# Design review: a minibinder for a flavodoxin-like domain

The starting design is an 85-residue minibinder that lays its second and third helices against the flavodoxin-like domain of S-adenosyl-L-methionine-dependent tRNA 4-demethylwyosine synthase from Schizosaccharomyces pombe. All structures and binding outcomes here, however plausible, are computed rather than measured.

Target sequence: LCVFYSTLGGTAERYAKQVHEELSSLLQRDDIQLLNLDYVDLSEYFVSCPENAIYLVVLPSYEIESSIDYYLSSLQESFSDFRVPKDPLHGLSGYAVFGLGDMENYPGDKFCYQAIQADKWIKKLGARRLAPLGVVNTQLAPTAQIDALLQWTRSVA

Starting binder: SNLPILNAEELDALFDGKLEALEARLEGRDYTDAQWAAIFQDAWNEAFGLVDRQDSEELFEIAHGYTGAVVNILLEARRAQRRRQ

Folding the sequences together gives this model.
Amino acid sequence: LCVFYSTLGGTAERYAKQVHEELSSLLQRDDIQLLNLDYVDLSEYFVSCPENAIYLVVLPSYEIESSIDYYLSSLQESFSDFRVPKDPLHGLSGYAVFGLGDMENYPGDKFCYQAIQADKWIKKLGARRLAPLGVVNTQLAPTAQIDALLQWTRSVA
Amino acid sequence: SNLPILNAEELDALFDGKLEALEARLEGRDYTDAQWAAIFQDAWNEAFGLVDRQDSEELFEIAHGYTGAVVNILLEARRAQRRRQ
Repeated sequence: LCVFYSTLGGTAERYAKQVHEELSSLLQRDDIQLLNLDYVDLSEYFVSCPENAIYLVVLPSYEIESSIDYYLSSLQESFSDFRVPKDPLHGLSGYAVFGLGDMENYPGDKFCYQAIQADKWIKKLGARRLAPLGVVNTQLAPTAQIDALLQWTRSVA
Repeated sequence: SNLPILNAEELDALFDGKLEALEARLEGRDYTDAQWAAIFQDAWNEAFGLVDRQDSEELFEIAHGYTGAVVNILLEARRAQRRRQ
């Protein structure tokens, strides 16, 4: 079971750590991976995959041209590339995505855009969705954000 | 699931009704931050539950536009709440 995140300001990393801790406790496991998307080999995890793995992805919202947008472009390119096997993530047991959005700075269609795109493209790569995209507005009180995050985490366990 | 299969016109009409209902629900009312989070998550789950099985780019974009409209409604309603406080 792999918990992926991407972060610029550290918030998504802190929340991914809380997801990792909650899952480790709920499932009584010490083998759950916590992986920063900036430092993983994308071909190892998203052009091929460990058989029967579960992918959880925690993503913030940022402006266009972020490192997250590079990750999303790589997923989209894998879908279109004739050299990539069809449905490279079909071997996963499933996935779920959680988005951190900021309604003031990223309103309307921008809210959780990167998480929405990741959810879309991971499914198009053949993976089964375990839970609806989880979302939270980061303008809310931290306790409400953490409660939403943990509720989503428990729904995928 | 037994969710109905909708075309784009039917989905747009359904979401227009849901936006009107949401605005009415929020008028002049105060909510906790936990309730604000739940309101958006519920709208998201409902919208994408309707389109997820159909694997249609058009319907997905319509649902995304709907949730964007929900964001804007919630943003203004929460701002109005803070002005009352």

Residues numbered above 100 belong to the target, and all others to the binder. Binder Phe40, Trp44, Phe60 and Val71 cover a hydrophobic surface formed by target Met103, Phe111, Ile116, Leu133 and Val135. Binder Asp33, Gln41, His64 and Asn72 hydrogen-bond to the target backbone, while Asp52, Glu57 and Arg79 form salt bridges. Each variant is compared with its parent, the best design so far.

## 1. Ala34Ser + His64Val + Val71Ile + Arg79Tyr

Predicted binding is essentially unchanged, and the starting design remains the parent. Val64 gives up the hydrogen bond to target Asp109, and Tyr79 the salt bridge to Glu104. The binder shifts, and its Trp44 gains contact with Phe111 and a bond to the Leu133 backbone, which may compensate.

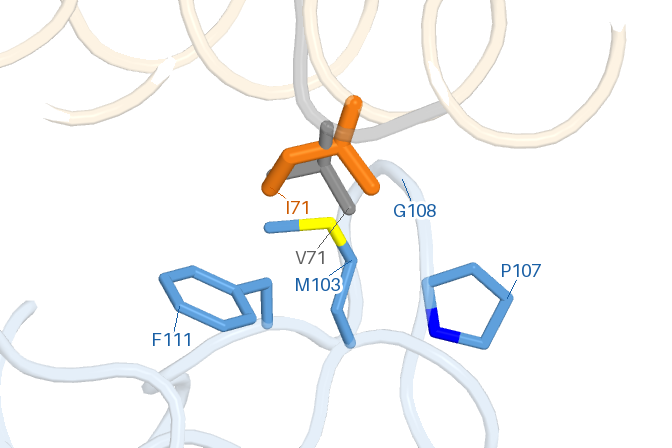
Val71Ile beside target Met103, Pro107 and Phe111, with the old side chain gray, the new one orange and target residues blue. These views use one predicted model apiece and draw its polar contacts as dashes; the text follows the consensus of the predictions, so the two can differ.

## 2. Phe40Leu + Leu75Ala

Predicted binding is improved, and this variant becomes the parent. Leu40 in helix 2 keeps the ring's hydrophobic partners and adds target Val136, while Ala75 in helix 3 retains Met103 but leaves Glu104. Binder Trp44 now reaches Phe111 and Val135, and Phe48 reaches Ile116. Smaller side chains may let their neighbours settle better, though neither edit is tested alone.

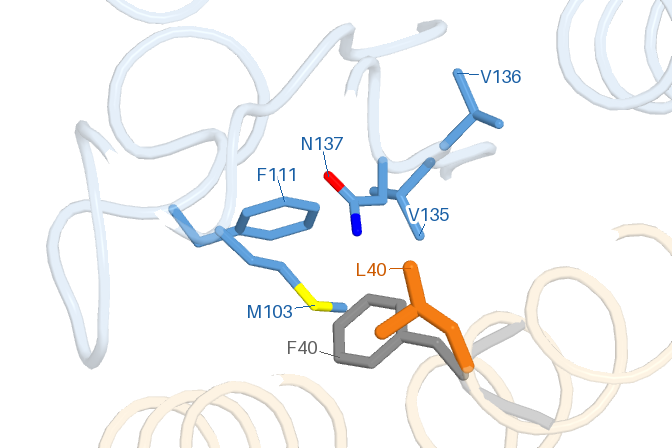
Phe40Leu among target Met103, Phe111, Val135 and Val136.

## 3. Ala34Glu + His64Gln + Ala75Leu + Ala77Gly

These edits reduce predicted binding. Gln64 loses the hydrogen bond to the target's Asp109 backbone and the contact with Tyr113. Glu34 against Ala144 and Leu75 against Glu104 apparently cannot compensate. Gly77 makes no lasting target contact but could loosen helix 3.

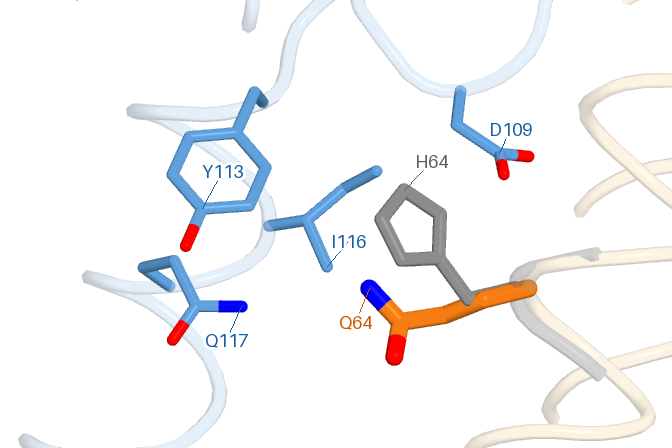
His64Gln near target Asp109, Tyr113, Ile116 and Gln117.

## 4. Asp33Leu + Val71Tyr + Asn72Ile + Arg78Tyr

Predicted binding is greatly reduced, and the binder cannot be placed reliably. In the parent, Asp33, Asn72 and Arg78 bond to the target backbone at Ala141, Gly108 and Gln139, respectively. Replacing these polar anchors while enlarging residue 71 plausibly spoils the fit.

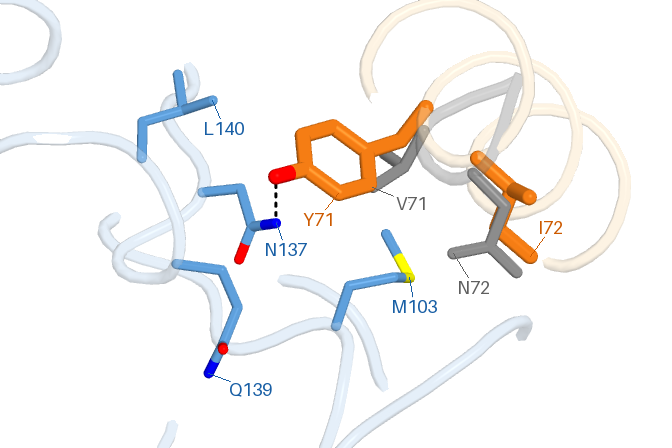
Val71Tyr + Asn72Ile near target Met103, Asn137, Gln139 and Leu140, with the old binder overlaid on the new pose.

## 5. Trp44Met + His64Leu + Leu74Val + Arg78Gln

Predicted binding stays about level, so the parent is kept. Met44 retains only target Phe111 from the tryptophan's broad footprint, and the bonds to the Asp109 and Gln139 backbones disappear. New contacts may offset this: binder Trp36 meets Leu140, and Arg82 pairs with Glu104.

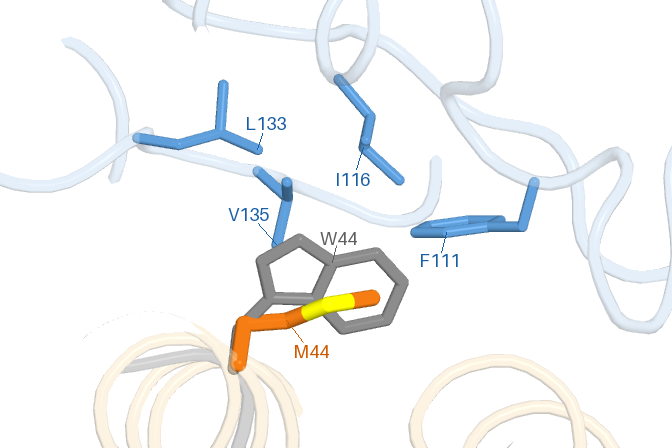
Trp44Met with target Phe111, Ile116, Leu133 and Val135.

## 6. Gln35Glu + Ala75Leu

The result is a slight reduction in predicted binding. Residue 35 stays off the interface. Leu75 regains target Glu104, but binder Phe48 leaves Ile116, and the Asp52–Lys123 and Asp55–Lys124 salt bridges break. Extra bulk at 75 may disturb seating elsewhere.

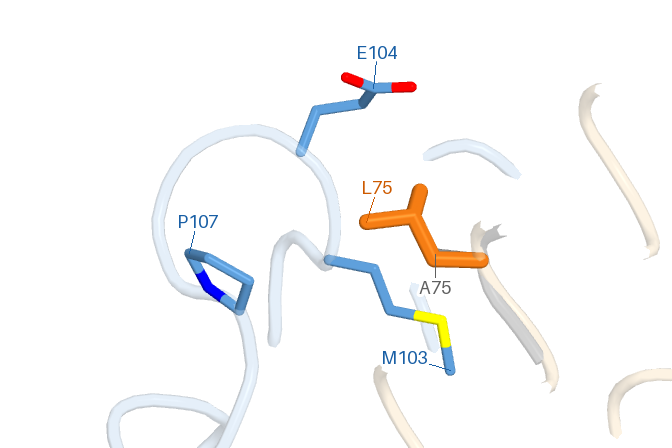
Ala75Leu beside target Met103, Glu104 and Pro107.

## 7. Asn45Met + Asp52Trp

This pair greatly reduces predicted binding. Met45 keeps contact with target Pro132. Trp52, in the loop between the binding helices, lies against Arg129, Ala131 and Pro132 but forfeits the salt bridges to Lys123 and Arg129. Binder Gln41 also loses its bond to Leu133. Added surface seems a poor substitute for charge pairing here.

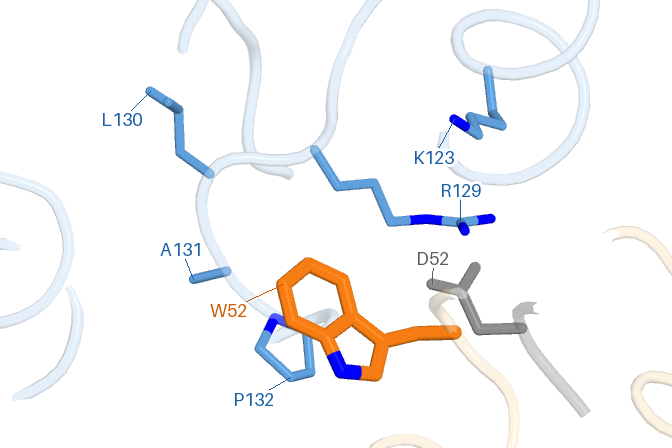
Asp52Trp with target Lys123, Arg129, Ala131 and Pro132.

## 8. Trp44Val + Asn45Phe + Asp55Trp + Arg79His

Predicted binding is sharply reduced, with no dependable arrangement of the complex. The edits shrink a central hydrophobic residue, enlarge its neighbour and replace salt-bridge partners of target Lys124 and Glu104. Any of these could contribute, and the new contacts are too uncertain to decide.

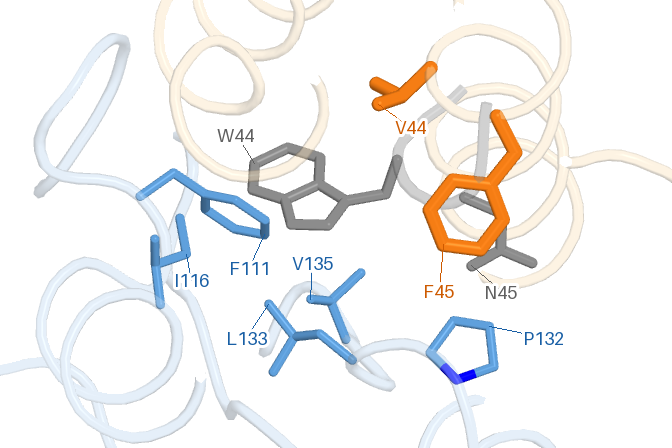
Trp44Val + Asn45Phe near target Phe111, Ile116, Pro132 and Leu133.

## 9. Asn45Trp + Asp52Trp

With these tryptophans, predicted binding is reduced. Trp45 adds hydrogen bonds to the target backbone at Pro132 and Leu133, but Trp52 only grazes Arg129. Losing the aspartate's salt bridges probably outweighs the new bonds.

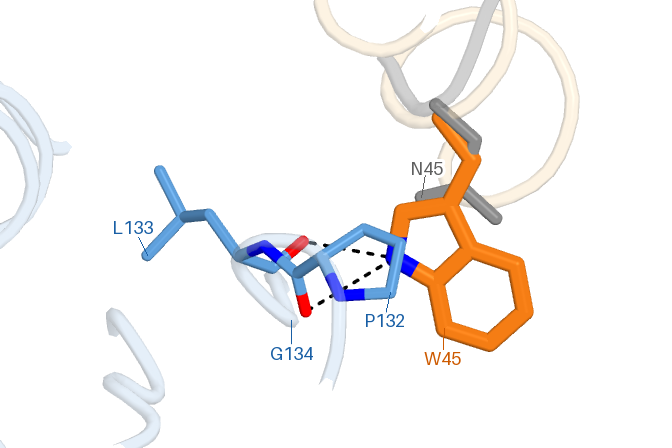
Asn45Trp beside target Pro132, Leu133 and Gly134.

## 10. Phe48Met + Glu57Tyr + Phe60Tyr + Val71Leu

A large reduction in predicted binding follows. Tyr57 cannot keep the salt bridges to target Lys120 and Lys124, Met48 leaves Ile116, and Tyr60 only skims Ile116 and Lys120. Leu71 also loses Pro107. Most of these losses fall on the same target helix, suggesting that it is an important foothold.

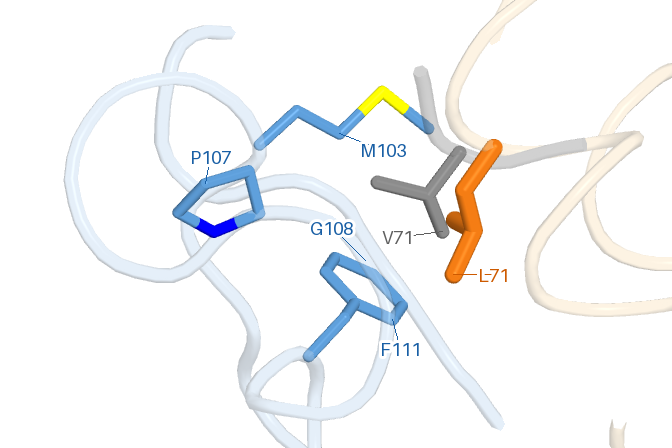
Val71Leu with target Met103, Pro107, Gly108 and Phe111.

## 11. Ala37Arg + His64Leu

Predicted binding is reduced. Arg37 extends from helix 2 to target Leu140 and Ala148 and hydrogen-bonds to Gln151, while Leu64 trades Asp109 and Tyr113 for Ile116. Variant 5 tolerates His64Leu, so the cost may lie partly elsewhere, as binder Trp44 leaves Leu133 and Phe48 leaves Ile116.

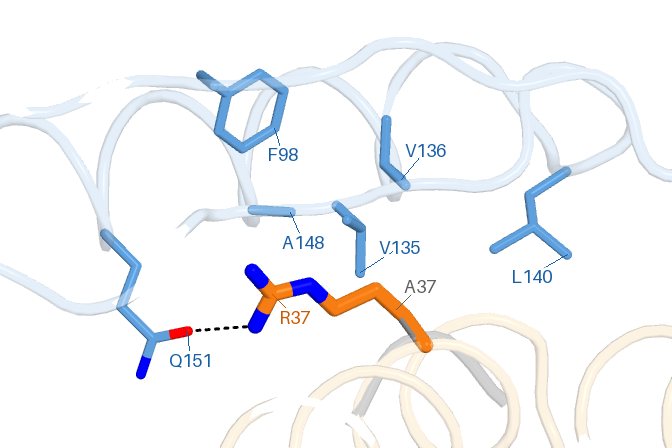
Ala37Arg near target Leu140, Ala148 and Gln151.

## 12. Trp44Val + His64Asn + Val71Phe + Arg78Ile

There is little change in predicted binding, and the parent stands. Val44 holds only target Val135, while Asn64 and Ile78 lose their predecessors' bonds to the target backbone. Phe71 spans Met103, Gly108, Phe111 and Ile116, possibly covering surface that the tryptophan vacates.

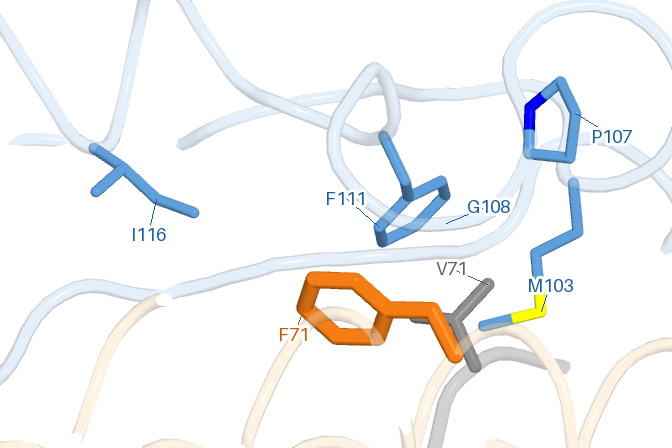
Val71Phe among target Met103, Gly108, Phe111 and Ile116.

## 13. Gln41Tyr + Asp52Trp

Predicted binding is much reduced. Gln41's amide bonds to the target backbone at Leu133 and Val135, whereas tyrosine only brushes the surface nearby. Trp52 again sacrifices the aspartate's salt bridges. Both losses probably matter, but their shares cannot be separated.

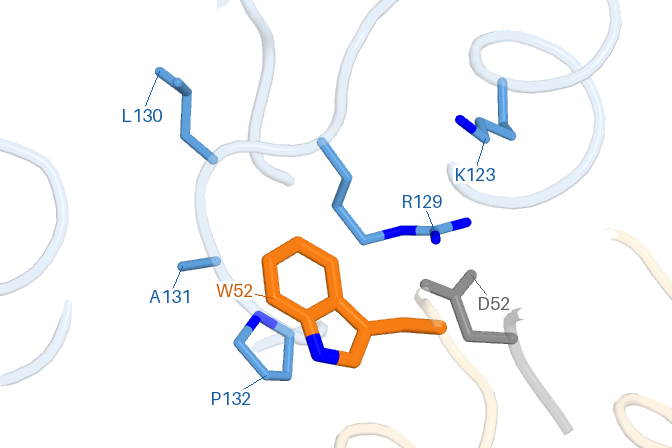
Asp52Trp beside target Lys123, Arg129, Leu130 and Ala131.

## 14. Glu57Tyr + Gly68Ser + Val71Met + Arg78Val

Together these helix 3 edits strongly reduce predicted binding. Ser68 gains a bond to the target's Asp109 backbone, but Tyr57 and Val78 disengage, and Met71 keeps only Phe111. As in variant 10, losing Glu57's pairing with Lys120 and Lys124 is a likely contributor.

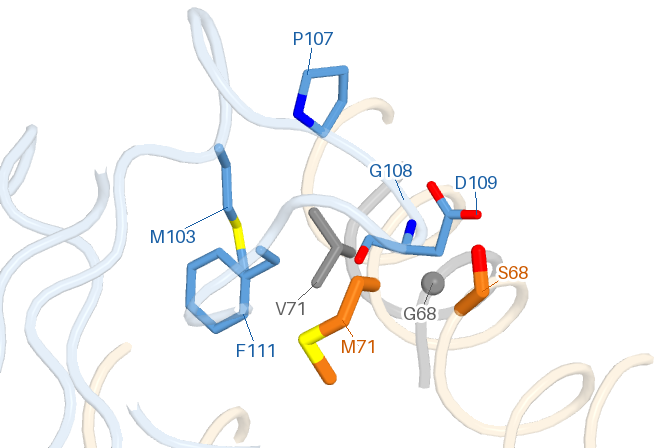
Gly68Ser + Val71Met near target Met103, Gly108, Asp109 and Phe111.

## 15. Ala37Leu + His64Gln + Leu74Phe + Arg78Phe

This variant has reduced predicted binding. Leu37 gains hydrophobic contact with target Val136, Leu140 and Ala144, while Phe74 and Phe78 merely retain Met103 and Leu140, respectively. The added bulk apparently does not repay the lost bonds to the Asp109 and Gln139 backbones.

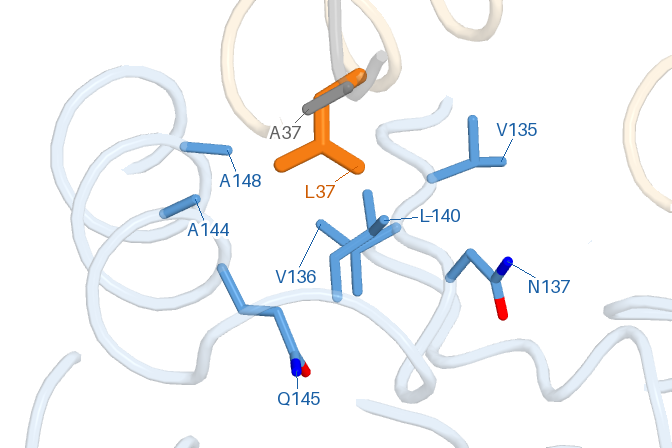
Ala37Leu with target Val136, Leu140 and Ala144.

## 16. Gly68Tyr + Ala75Arg

Predicted binding is slightly reduced. Tyr68 rests against target Gly108 and Asp109, and Arg75 adds a salt bridge to Glu104 and bonds to the Met103 and Glu104 backbones. However, binder Trp44 and Phe48 both leave Ile116, so gains along this target loop may come at the centre's expense.

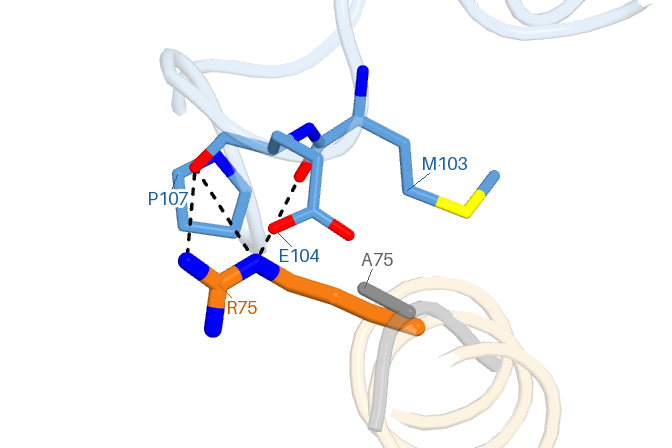
Ala75Arg beside target Met103, Glu104 and Pro107.

## 17. Tyr31Phe + Trp44Met

This pair improves predicted binding and is carried into the new parent. Met44 touches target Ile116 and Val135 but gives up Phe111 and Leu133, and loop residue 31 has no persistent target contact before or after. Flexible methionine may fit more comfortably, but the contacts do not explain the gain, and neither edit is isolated.

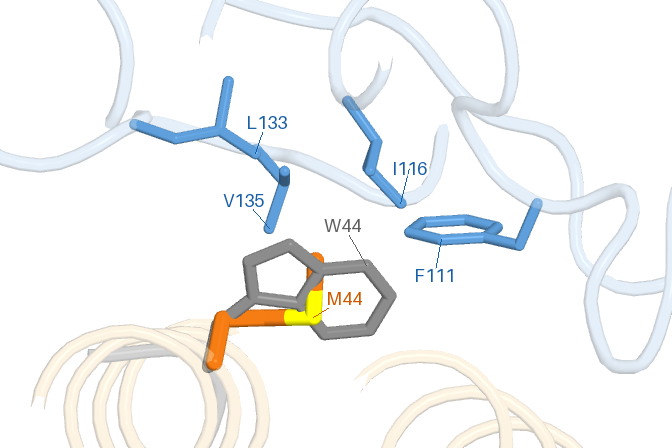
Trp44Met among target Phe111, Ile116, Leu133 and Val135.

## 18. Thr67Ala + Asn72Asp

Predicted binding is effectively unchanged, and the edits are not kept. Asp72 preserves the hydrogen bond to the target's Gly108 backbone, suggesting that either short polar side chain serves. Residue 67 remains off the interface.

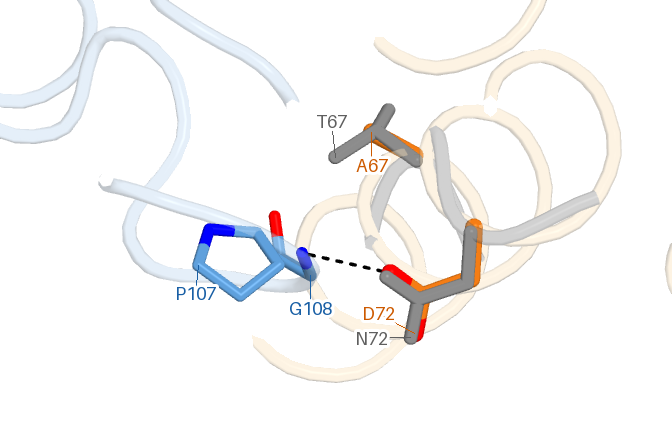
Thr67Ala + Asn72Asp near target Pro107 and Gly108.

## 19. Ile5Leu + Gln35Glu + Leu50Ala + Ala80Arg

Predicted binding is slightly improved, and the edits are kept. None of these positions steadily touches the target, before or after. Binder Phe48 gains contact with Leu133, so the benefit may be indirect, but its source is unclear.

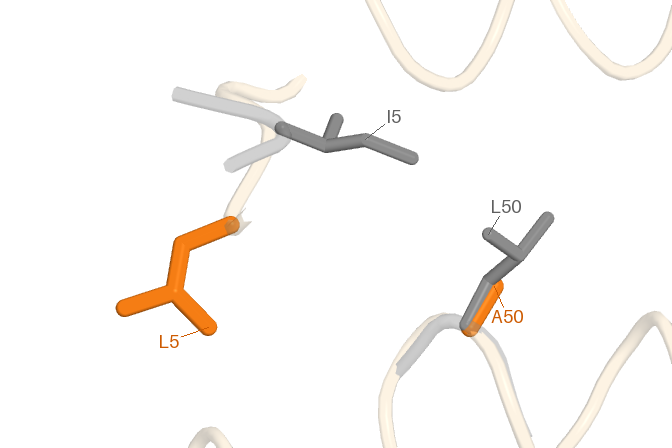
Ile5Leu + Leu50Ala, with no target residue near enough to draw.

## The final design and what the target favors

Variant 19 is the best overall, with greatly improved predicted binding over the start and a confidently modelled interface. It carries Ile5Leu + Tyr31Phe + Gln35Glu + Phe40Leu + Trp44Met + Leu50Ala + Leu75Ala + Ala80Arg.

Final binder: SNLPLLNAEELDALFDGKLEALEARLEGRDFTDAEWAAILQDAMNEAFGAVDRQDSEELFEIAHGYTGAVVNILAEARRRQRRRQ

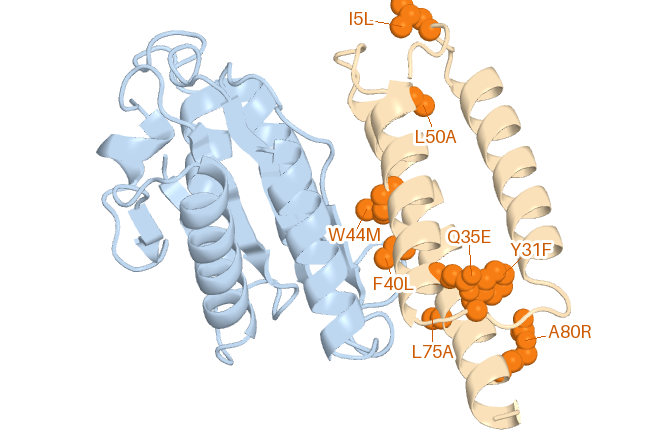
The final complex, with the target pale blue, the binder pale orange and side chains that differ from the start as orange spheres.

The predictions favor a hydrophobic centre without excess bulk. Binder Leu40, Met44, Phe48 and Phe60 together cover target Met103, Phe111, Ile116, Leu133 and Val135, while Val71, Leu74 and a small Ala75 gather around Met103.

Around that centre, they favor complementary charge: acidic side chains at binder 52, 55 and 57 facing the target's basic patch of Lys120, Lys123, Lys124 and Arg129, and binder Arg79 facing Glu104. Polar side chains at 33, 41, 64, 72 and 78 supply hydrogen bonds to the target backbone, although some combinations replace His64 or Arg78 at no net predicted cost.

The predictions argue most consistently against aromatic replacements for Asp52 or Glu57, since every variant containing one fares worse, albeit always alongside other edits. Variants that enlarge Ala37 or Ala75 also fall behind despite new local contacts. Additional contact appears less valuable than preserving the central fit and the salt bridges beside it.